# Side-chain edits in a minibinder against a transposase

The target is a Methanobacteriaceae transposase of the homeodomain-like superfamily, possibly a single domain of it: MSGKSKINVFNKMTKTALDEEISTYVAYHRYYQRLIAVKIVSEGNTIADAANILGKSYQTVHRWIKTCESEGLEGLKPSFGGGRPSKLTYDQLIELDKIIEKTPNMSMKDVHLLVNEKFNVDYSLKQIGKIVRKLGYNYSKAYPKFSKSPEDAEEQLKKT

The starting design is a 63-residue minibinder: GPPVTKEEIQIAKDKMDKYIETSSPTDLKDFFNYFSSIKDRMTYKELLDLFKELIPKLEIAQQ

Modelled complex:
């Protein structure tokens, strides 16, 4: 019987599948609550009213409302489960850094497409900007390219 | 305990539809009270399927 290595893979895959199902439920449940909070406040009720109705802290609902004001419903949406990992691994971050360093004329939009397609993840453009900043690169408004501060690069990689 | 029925889930959906239509805090509380009475008998899949149906209705209500 030649399935012994597959038995280990099955154990990991089963646990991962269960964790993803629970995470998906939690994400949908949280998004549903955020949508209700926004509806309550949009109807003229206070953030405190929404927090009380939902059984949430004032600070939690206040944060949801502020996010909705700045980013619309898109900002309230969680990462819903699927076949894509939600975050880059450390090795993938190192690989991304090497690609950006070798390709100095990439725009943020180019990096966004590259990261999501090559690493099979689902980051927004805003999240890509945060990742690129954490790698130590600065975006130039005069020309859409990156420059890296030598002092920041090592520390930013450690933080991710 | 006994499994939740499709009819009980449909009642929860109808109560949320009413709240979305009326914007009444009373209708929202009616939904929460009813949902609380059935949610512990629902599976993760049933809960997920419910939220997947309710969310688009709530998104449209925000326009």
């Amino acid at each position: 019987m030649s399935g012994k290595s597959k038995i280990n893979v099955f154990n990991k895959m089963t646990k991962t599948a269960l964790d993803e199902e629970i995470s998906t439920y939690v994400a949908y449940h949280r998004y549903y609550q955020r949508l209700i909070a926004v509806k309550i406040v949009s109807e003229g009720n206070t953030i405190a009213d929404a927090a009380n109705i939902l059984g949430k802290s004032y600070q939690t609902v206040h944060r949801w409302i502020k996010t909705c004001e700045s980013e619309g419903l898109e900002g309230l949406k969680p990462s819903f489960g699927g076949g894509r990992p939600s975050k880059l691994t450390y090795d993938q971050l190192i690989e991304l850094d090497k690609i950006i360093e070798k390709t100095p004329n990439m725009s943020m939009k180019d990096v966004h497409l590259l990261v999501n397609e090559k690493f099979n993840v689902d980051y927004s453009l805003k999240q890509i900007g945060k990742i690129v900043r954490k790698l130590g690169y600065n975006y130039s408004k005069a020309y859409p390219k990156f420059s890296k501060s030598p002092e920041d690069a090592e520390e930013q990689l450690k933080k991710t | 305990g006994p499994p939740v029925t499709k009819e009980e889930i449909q009642i929860a959906k109808d109560k949320m539809d009413k709240y979305i239509e009326t914007s009444s805090p009373t209708d929202l509380k009616d939904f929460f009270n009813y949902f609380s009475s059935i949610k512990d008998r629902m599976t993760y899949k049933e809960l997920l399927d419910l939220f997947k149906e309710l969310i688009p209705k709530l998104e449209i209500a925000q326009q």

The site is mostly helical. The binder's third helix lies along the target's Tyr25, Tyr28, Tyr31 and Tyr32, continuing to Leu35 and Leu73. Its second helix covers the target's Ile36, Ile40, Ile53 and Leu54, while its first helix and the following loop meet the target's Lys39 and Glu43.

Every structure and outcome here is computed, and none has been confirmed by experiment. Each variant is built on the current lead, the best design so far, which at first is the starting design.

## 1. Position 51

The binder's Phe51, in helix 3, sits among the target's Tyr25, Tyr28, His29 and Tyr32. With glutamine in place of Phe51, does binding match, exceed or fall short of the current lead's?

It is predicted to fall far short. Glutamine hydrogen-bonds to the target's His29, but both it and the binder's Phe31 lose the target's Tyr32. The new bonding probably cannot repay the cost of burying a polar amide.

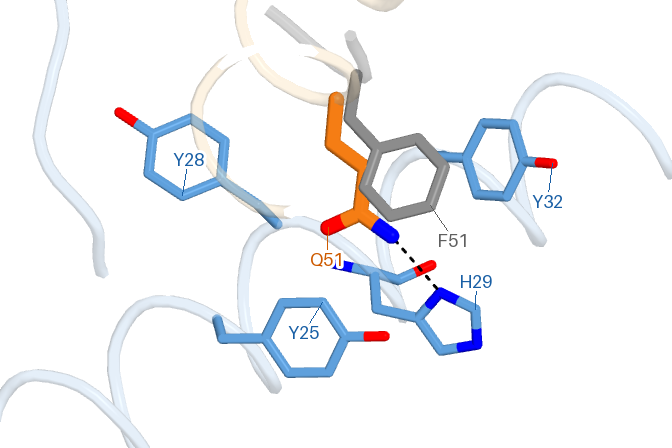
Glutamine (orange) in place of Phe51 (gray), with the target's Tyr25, Tyr28, His29 and Tyr32 in blue. Dashes in these pictures mark polar contacts in a single prediction; the text counts only contacts that most of the models share.

## 2. Positions 19 and 48

The binder's Tyr19, in helix 1, touches the target's Lys39 and hydrogen-bonds to Glu43; its Leu48, in helix 3, meets the target's Thr24 and Tyr28. What is the effect of phenylalanine in place of Tyr19 and alanine in place of Leu48?

Predicted binding suffers greatly, and the binder cannot be reliably placed. The missing hydroxyl, the shortened side chain or both may be responsible.

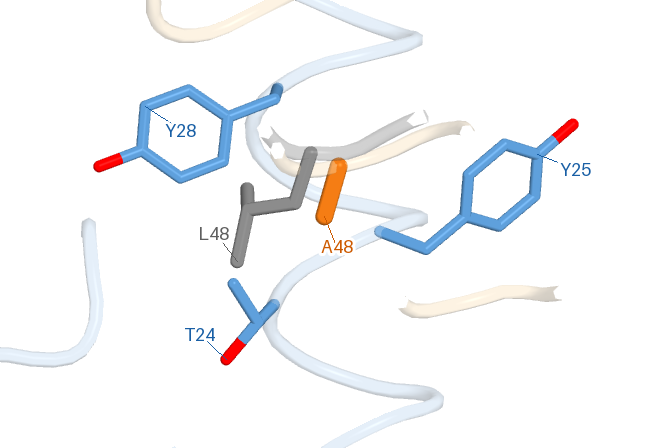
Alanine in place of Leu48, with the target's Thr24, Tyr25 and Tyr28.

## 3. Position 25

The binder's Pro25, in helix 2, makes no consistent contact with the target. How would binding shift with leucine in place of Pro25?

It is predicted to strengthen greatly, and this variant becomes the current lead. Leucine reaches the target's Ile40, Asn45 and Ile53, and the binder's Lys29 also meets that Ile53. Covering more of the hydrophobic patch likely explains the gain.

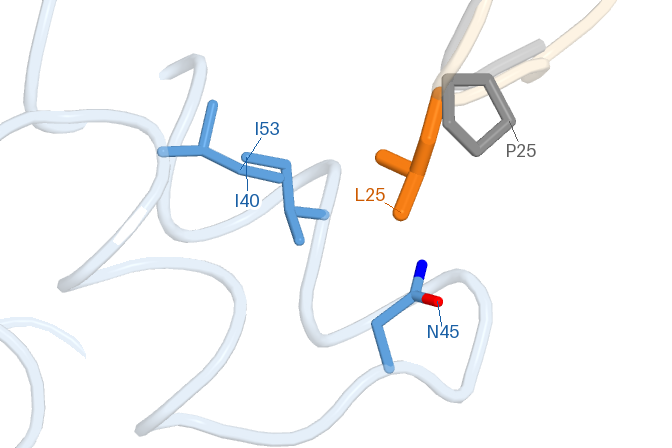
Leucine in place of Pro25, with the target's Ile40, Asn45 and Ile53.

## 4. Position 59

The binder's Glu59, in helix 3, hydrogen-bonds to the target's Tyr31 and rests against it, Leu35 and Leu73. Is a variant with glutamine in place of Glu59 at least as good as the current lead?

No, modelled binding falls far short, with no dependable placement. Glutamine is similar in size but neutral, which suggests that the carboxylate matters.

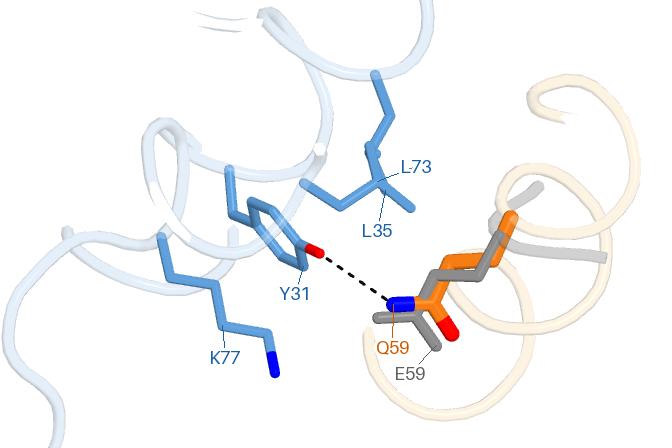
Glutamine in place of Glu59, with the target's Tyr31, Leu35, Leu73 and Lys77.

## 5. Position 32

The binder's Phe32, in helix 2, covers the target's Ile36, Ile53 and Leu54. Does leucine in place of Phe32 retain, raise or lower binding?

Predicted binding is roughly retained, and the lead keeps phenylalanine. Leucine only grazes the target's Tyr32 and Ile53, so the contacts do not explain the tolerance.

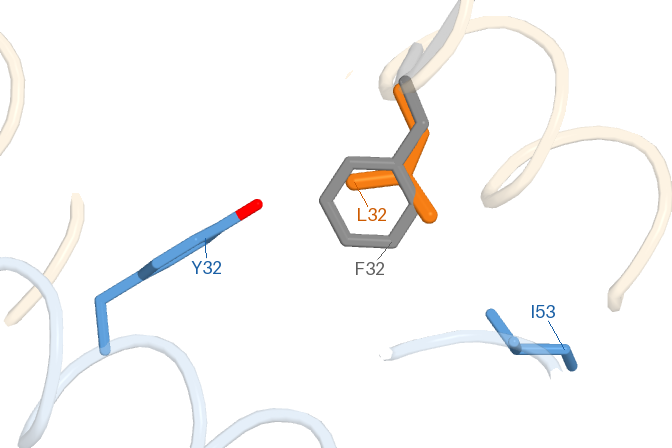
Leucine in place of Phe32, with the target's Tyr32 and Ile53 and the old binder overlaid on the new pose.

## 6. Position 28

The binder's Leu28, in helix 2, lies against the target's Ile36 and Ile40. What does glycine in place of Leu28 do to binding?

The computed effect is very unfavourable. Glycine holds no lasting contact, and the binder's Gln62 loses its hydrogen bond to the target's Leu35 backbone, although the binder's Met16 gains the target's Ile36. Glycine probably leaves a gap and may loosen the helix.

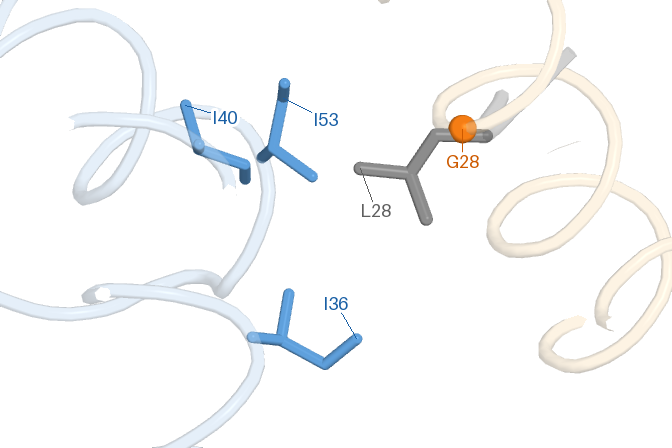
Glycine in place of Leu28, with the target's Ile36, Ile40 and Ile53.

## 7. Position 55

The binder's Ile55, in helix 3, nestles among the target's Tyr28, Tyr31, Tyr32 and Leu35. How would binding respond to arginine in place of Ile55?

It is expected to weaken sharply, and no trustworthy bound arrangement emerges. A long, charged side chain probably fits this largely nonpolar pocket poorly.

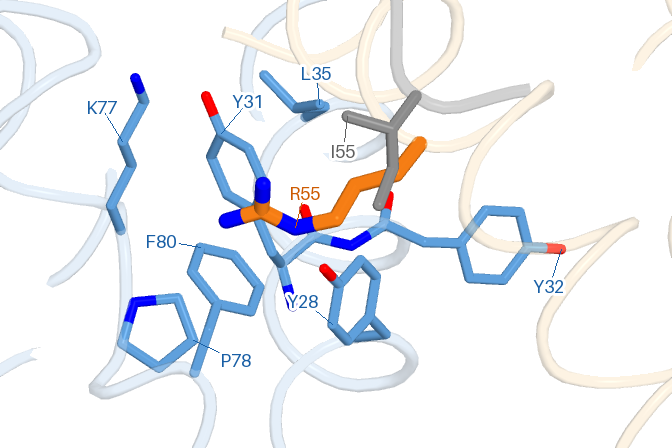
Arginine in place of Ile55, overlaid on the earlier pose, with target residues including Tyr28, Tyr31, Tyr32 and Leu35.

## 8. Positions 44 and 59

The binder's Tyr44, in helix 3, starts out against the target's Ile22 and Tyr25, and its Glu59 hydrogen-bonds to the target's Tyr31. With phenylalanine in place of Tyr44 and glycine in place of Glu59, does the variant at least match the current lead?

No, it is predicted to be far weaker, and its position is uncertain. Losing the carboxylate could be enough, so the phenylalanine cannot be judged separately.

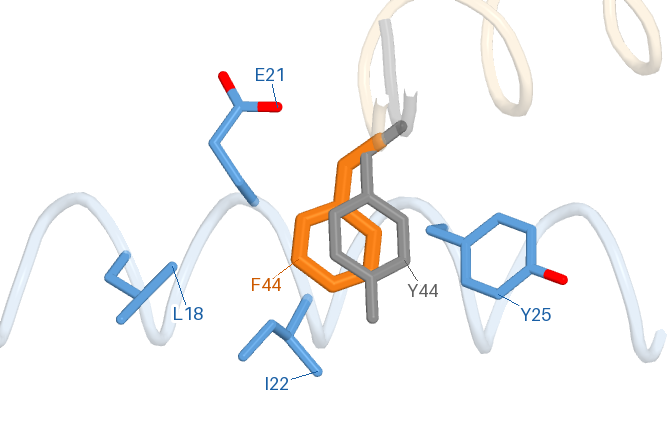
Phenylalanine in place of Tyr44, with the target's Leu18, Glu21, Ile22 and Tyr25.

## 9. Position 59

The binder's Glu59 contacts the target's Tyr31, Leu35 and Leu73. Does histidine in place of Glu59 leave binding level with, above or below the current lead's?

Predicted binding drops far below it, without a reliable pose. Histidine can form hydrogen bonds, but probably lacks the reach and negative charge that suit this spot.

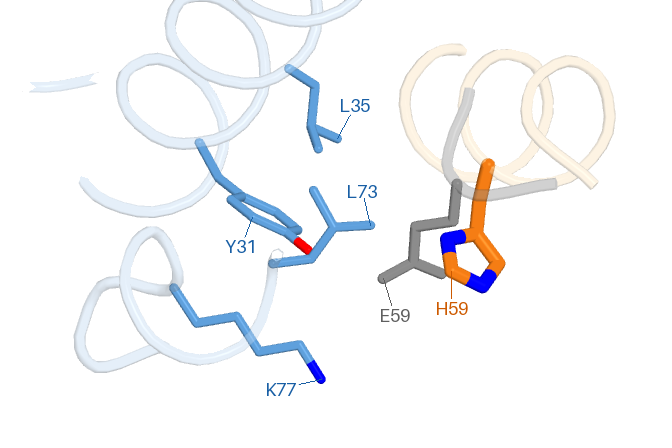
Histidine in place of Glu59, with the target's Tyr31, Leu35, Leu73 and Lys77.

## 10. Position 51

The binder's Phe51 touches the target's Tyr25, Tyr28, His29 and Tyr32. What is the effect of leucine in place of Phe51?

Modelled binding improves, and Leu51 joins Leu25 in the current lead. Leucine keeps the same partners, so contacts alone do not explain the gain. It may fit more easily than a rigid ring while, unlike glutamine, staying nonpolar.

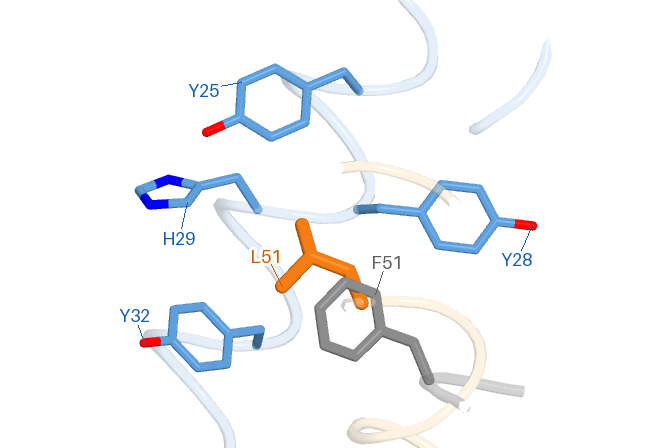
Leucine in place of Phe51, with the target's Tyr25, Tyr28, His29 and Tyr32.

## 11. Position 23

The binder's Ser23, in a loop, hydrogen-bonds to the target's Lys39 and Glu43. How would binding shift with tyrosine in place of Ser23?

It is predicted to weaken. Tyrosine touches the same residues but bonds to neither, probably because its ring carries the hydroxyl too far out.

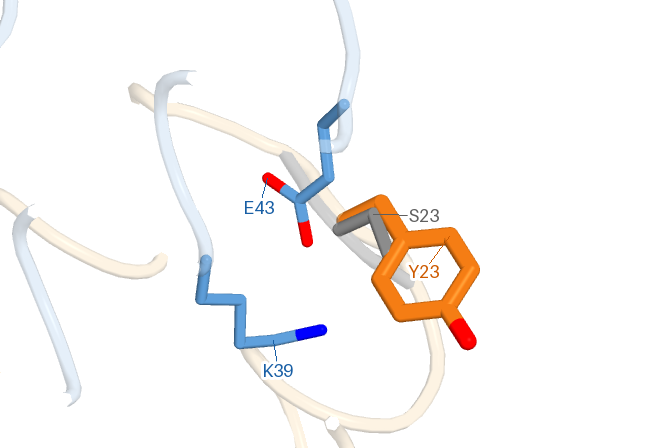
Tyrosine in place of Ser23, with the target's Lys39 and Glu43 and the old binder overlaid on the new pose.

## 12. Position 55

The binder's Ile55 fills the space between the target's Tyr28, Tyr31, Tyr32 and Leu35. Does asparagine in place of Ile55 clear the bar set by the current lead?

No, computed binding falls far short, and the binder's placement is unresolved. Asparagine is compact, so polarity, which it shares with arginine, is a likely problem.

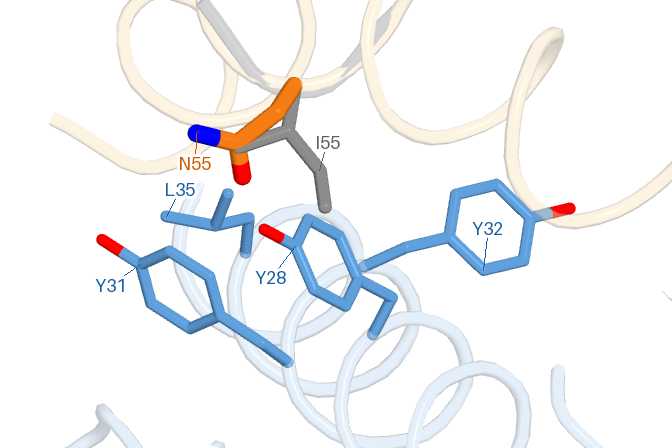
Asparagine in place of Ile55, overlaid on the earlier pose, with the target's Tyr28, Tyr31, Tyr32 and Leu35.

## 13. Positions 43 and 47

The binder's Thr43, in a loop, has no regular target partner; its Leu47, in helix 3, leans on the target's Tyr25. Do tryptophan in place of Thr43 and arginine in place of Leu47 preserve, improve or reduce binding?

Predicted binding is greatly reduced, with no convincing pose. Charge at a nonpolar contact or bulk in the loop could be the cause.

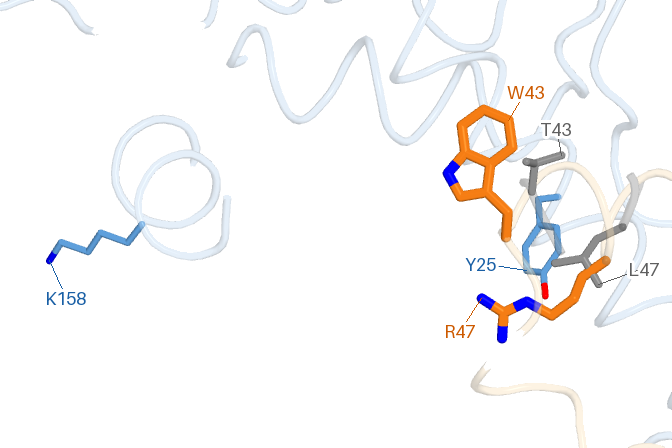
Arginine in place of Leu47 and tryptophan in place of Thr43, with the target's Tyr25 and Lys158.

## 14. Position 45

The binder's Lys45, in helix 3, just brushes the target's Glu21. How does phenylalanine in place of Lys45 affect binding?

Modelled binding suffers badly, even though the ring settles against that glutamate. Losing a positive charge near an acidic residue may cost more than the added contact returns.

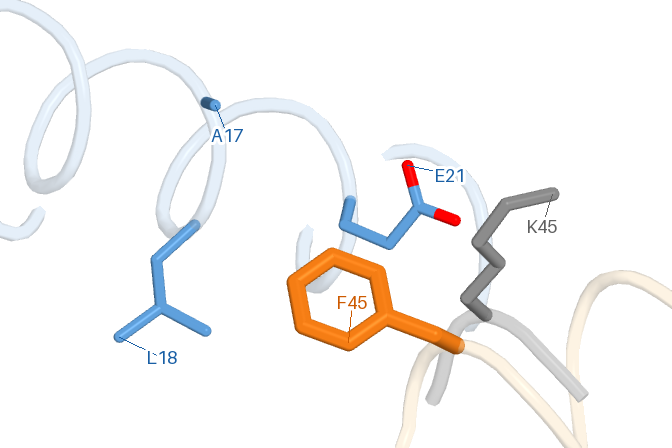
Phenylalanine in place of Lys45, with the target's Ala17, Leu18 and Glu21.

## 15. Positions 48 and 62

The binder's Leu48 meets the target's Thr24 and Tyr28. The binder's Gln62, late in helix 3, hydrogen-bonds to the target's Leu35 backbone and touches Lys39 and Leu73. How would binding change with threonine in place of Leu48 and leucine in place of Gln62?

It is expected to strengthen, and both edits enter the current lead. Leucine gives up the hydrogen bond but contacts the target's Leu35, Val38, Lys39 and Leu73, while threonine keeps only Tyr28. The binder's Leu25 and Lys29 lose the target's Asn45 and Ile53, respectively. Broader nonpolar packing at position 62 may outweigh these losses, but neither edit is tested alone.

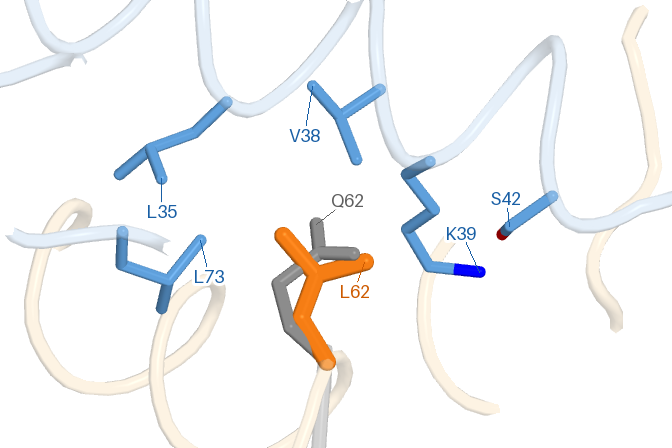
Leucine in place of Gln62, with the target's Leu35, Val38, Lys39, Ser42 and Leu73.

## 16. Positions 28 and 59

The binder's Leu28 covers the target's Ile36 and Ile40, and its Glu59 hydrogen-bonds to the target's Tyr31. With asparagine in place of Leu28 and methionine in place of Glu59, does the variant measure up to the current lead?

No, predicted binding is far weaker. Asparagine loses the target's Ile36, and methionine keeps glutamate's neighbours without the hydrogen bond. Either loss could explain the drop, which comes despite added contacts from the binder's Tyr19, Leu25 and Lys29.

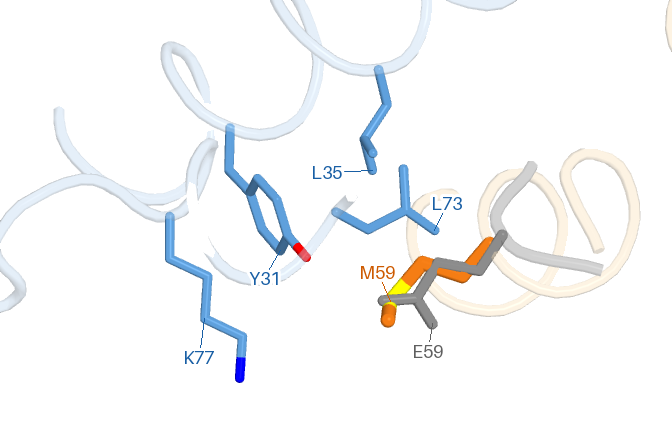
Methionine in place of Glu59, with the target's Tyr31, Leu35, Leu73 and Lys77.

## 17. Position 52

The binder's Lys52, in helix 3, lies against the target's Tyr28. Does tyrosine in place of Lys52 retain, raise or lower binding?

Computed binding is about the same, so the lead stands. Tyrosine meets the same partner, suggesting that this contact needs no positive charge.

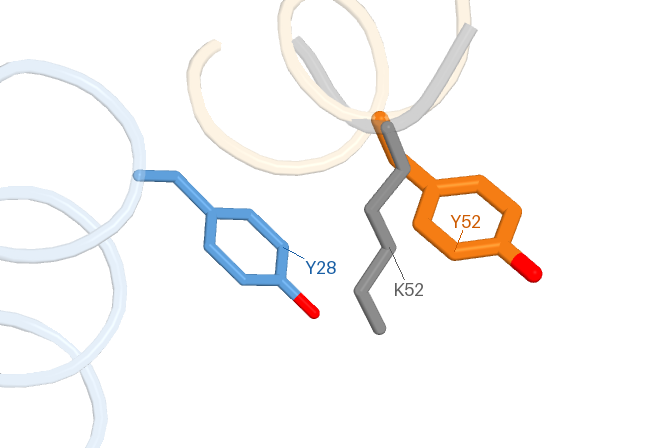
Tyrosine in place of Lys52, with the target's Tyr28.

## 18. Positions 14 and 52

The binder's Asp14, in helix 1, lacks a persistent target contact, while its Lys52 meets the target's Tyr28. What is the effect of glutamate in place of Asp14 and arginine in place of Lys52?

The predicted effect is roughly neutral, and neither edit is kept. Contacts are unchanged and both edits conserve charge, which probably explains the tolerance.

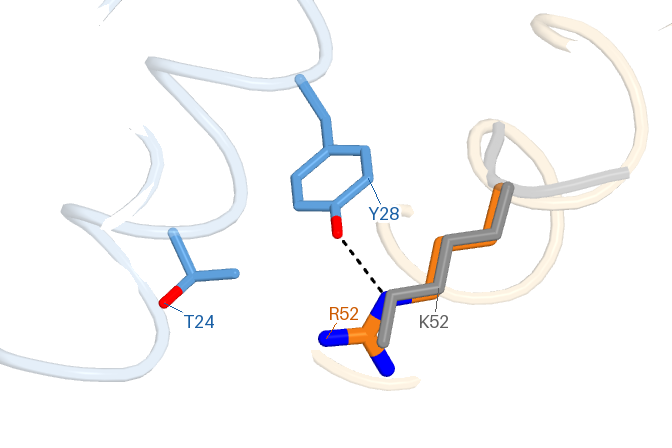
Arginine in place of Lys52, with the target's Thr24 and Tyr28.

## 19. Positions 19 and 55

The binder's Tyr19 engages the target's Lys39 and Glu43, and its Ile55 touches the target's Tyr28, Tyr31, Tyr32 and Leu35. How would binding shift with tryptophan in place of Tyr19 and valine in place of Ile55?

It is predicted to stay about level, and the lead is unchanged. On the target, tryptophan gains Ile36 but loses the Glu43 hydrogen bond, and valine loses Tyr28. The binder's Phe35 gains the target's Tyr32, while the binder's Ser23 stops bonding to the target's Lys39. Gains and losses may cancel.

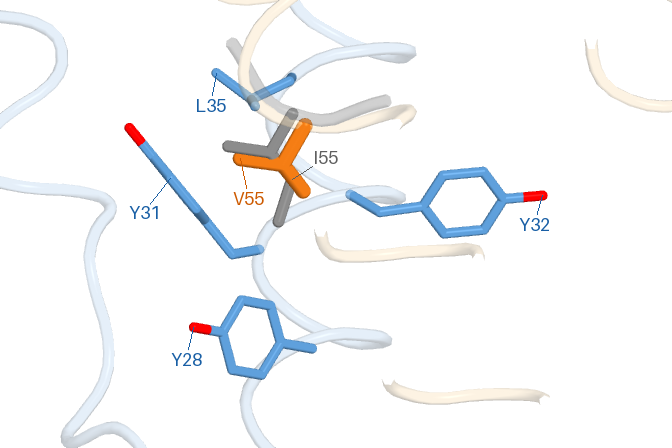
Valine in place of Ile55, with the target's Tyr28, Tyr31, Tyr32 and Leu35.

## What this target wants from a binder

The best design is variant 15, with leucine in place of Pro25, Phe51 and Gln62, and threonine in place of Leu48. Its interface is confidently modelled, and its predicted binding is far better than the starting design's.

Its sequence is: GPPVTKEEIQIAKDKMDKYIETSSLTDLKDFFNYFSSIKDRMTYKELTDLLKELIPKLEIALQ

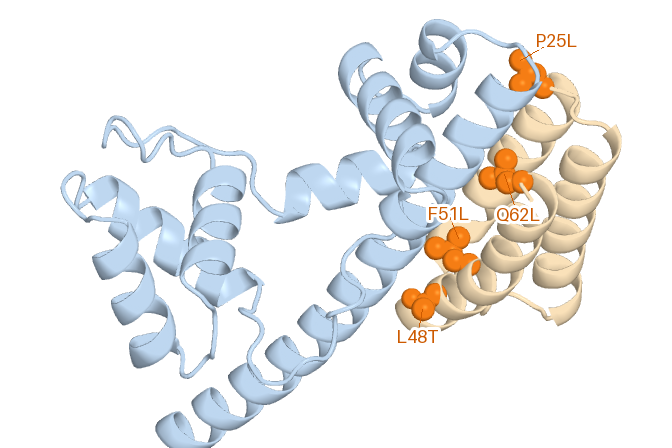
The final complex, with the target pale blue, the binder pale orange and side chains that differ from the start as orange spheres.

The predictions favour aliphatic side chains across the heart of the interface. Leucines at binder positions 25 and 28 cover the target's Ile36, Ile40 and Ile53. Leucine at 51 and isoleucine at 55 suit the target's tyrosine-rich surface. Leucine at 62 and threonine at 48 are favoured as a pair.

Among polar residues, the predictions favour glutamate at binder position 59 for the target's Tyr31, serine at 23 for the target's Lys39 and Glu43, and lysine over phenylalanine at 45, near the target's Glu21. There is more freedom at binder position 52, and position 32 accepts leucine.

The same predictions argue against polar side chains at binder positions 51 and 55, glycine at 28, a bulky ring at 23, and giving up the carboxylate at 59.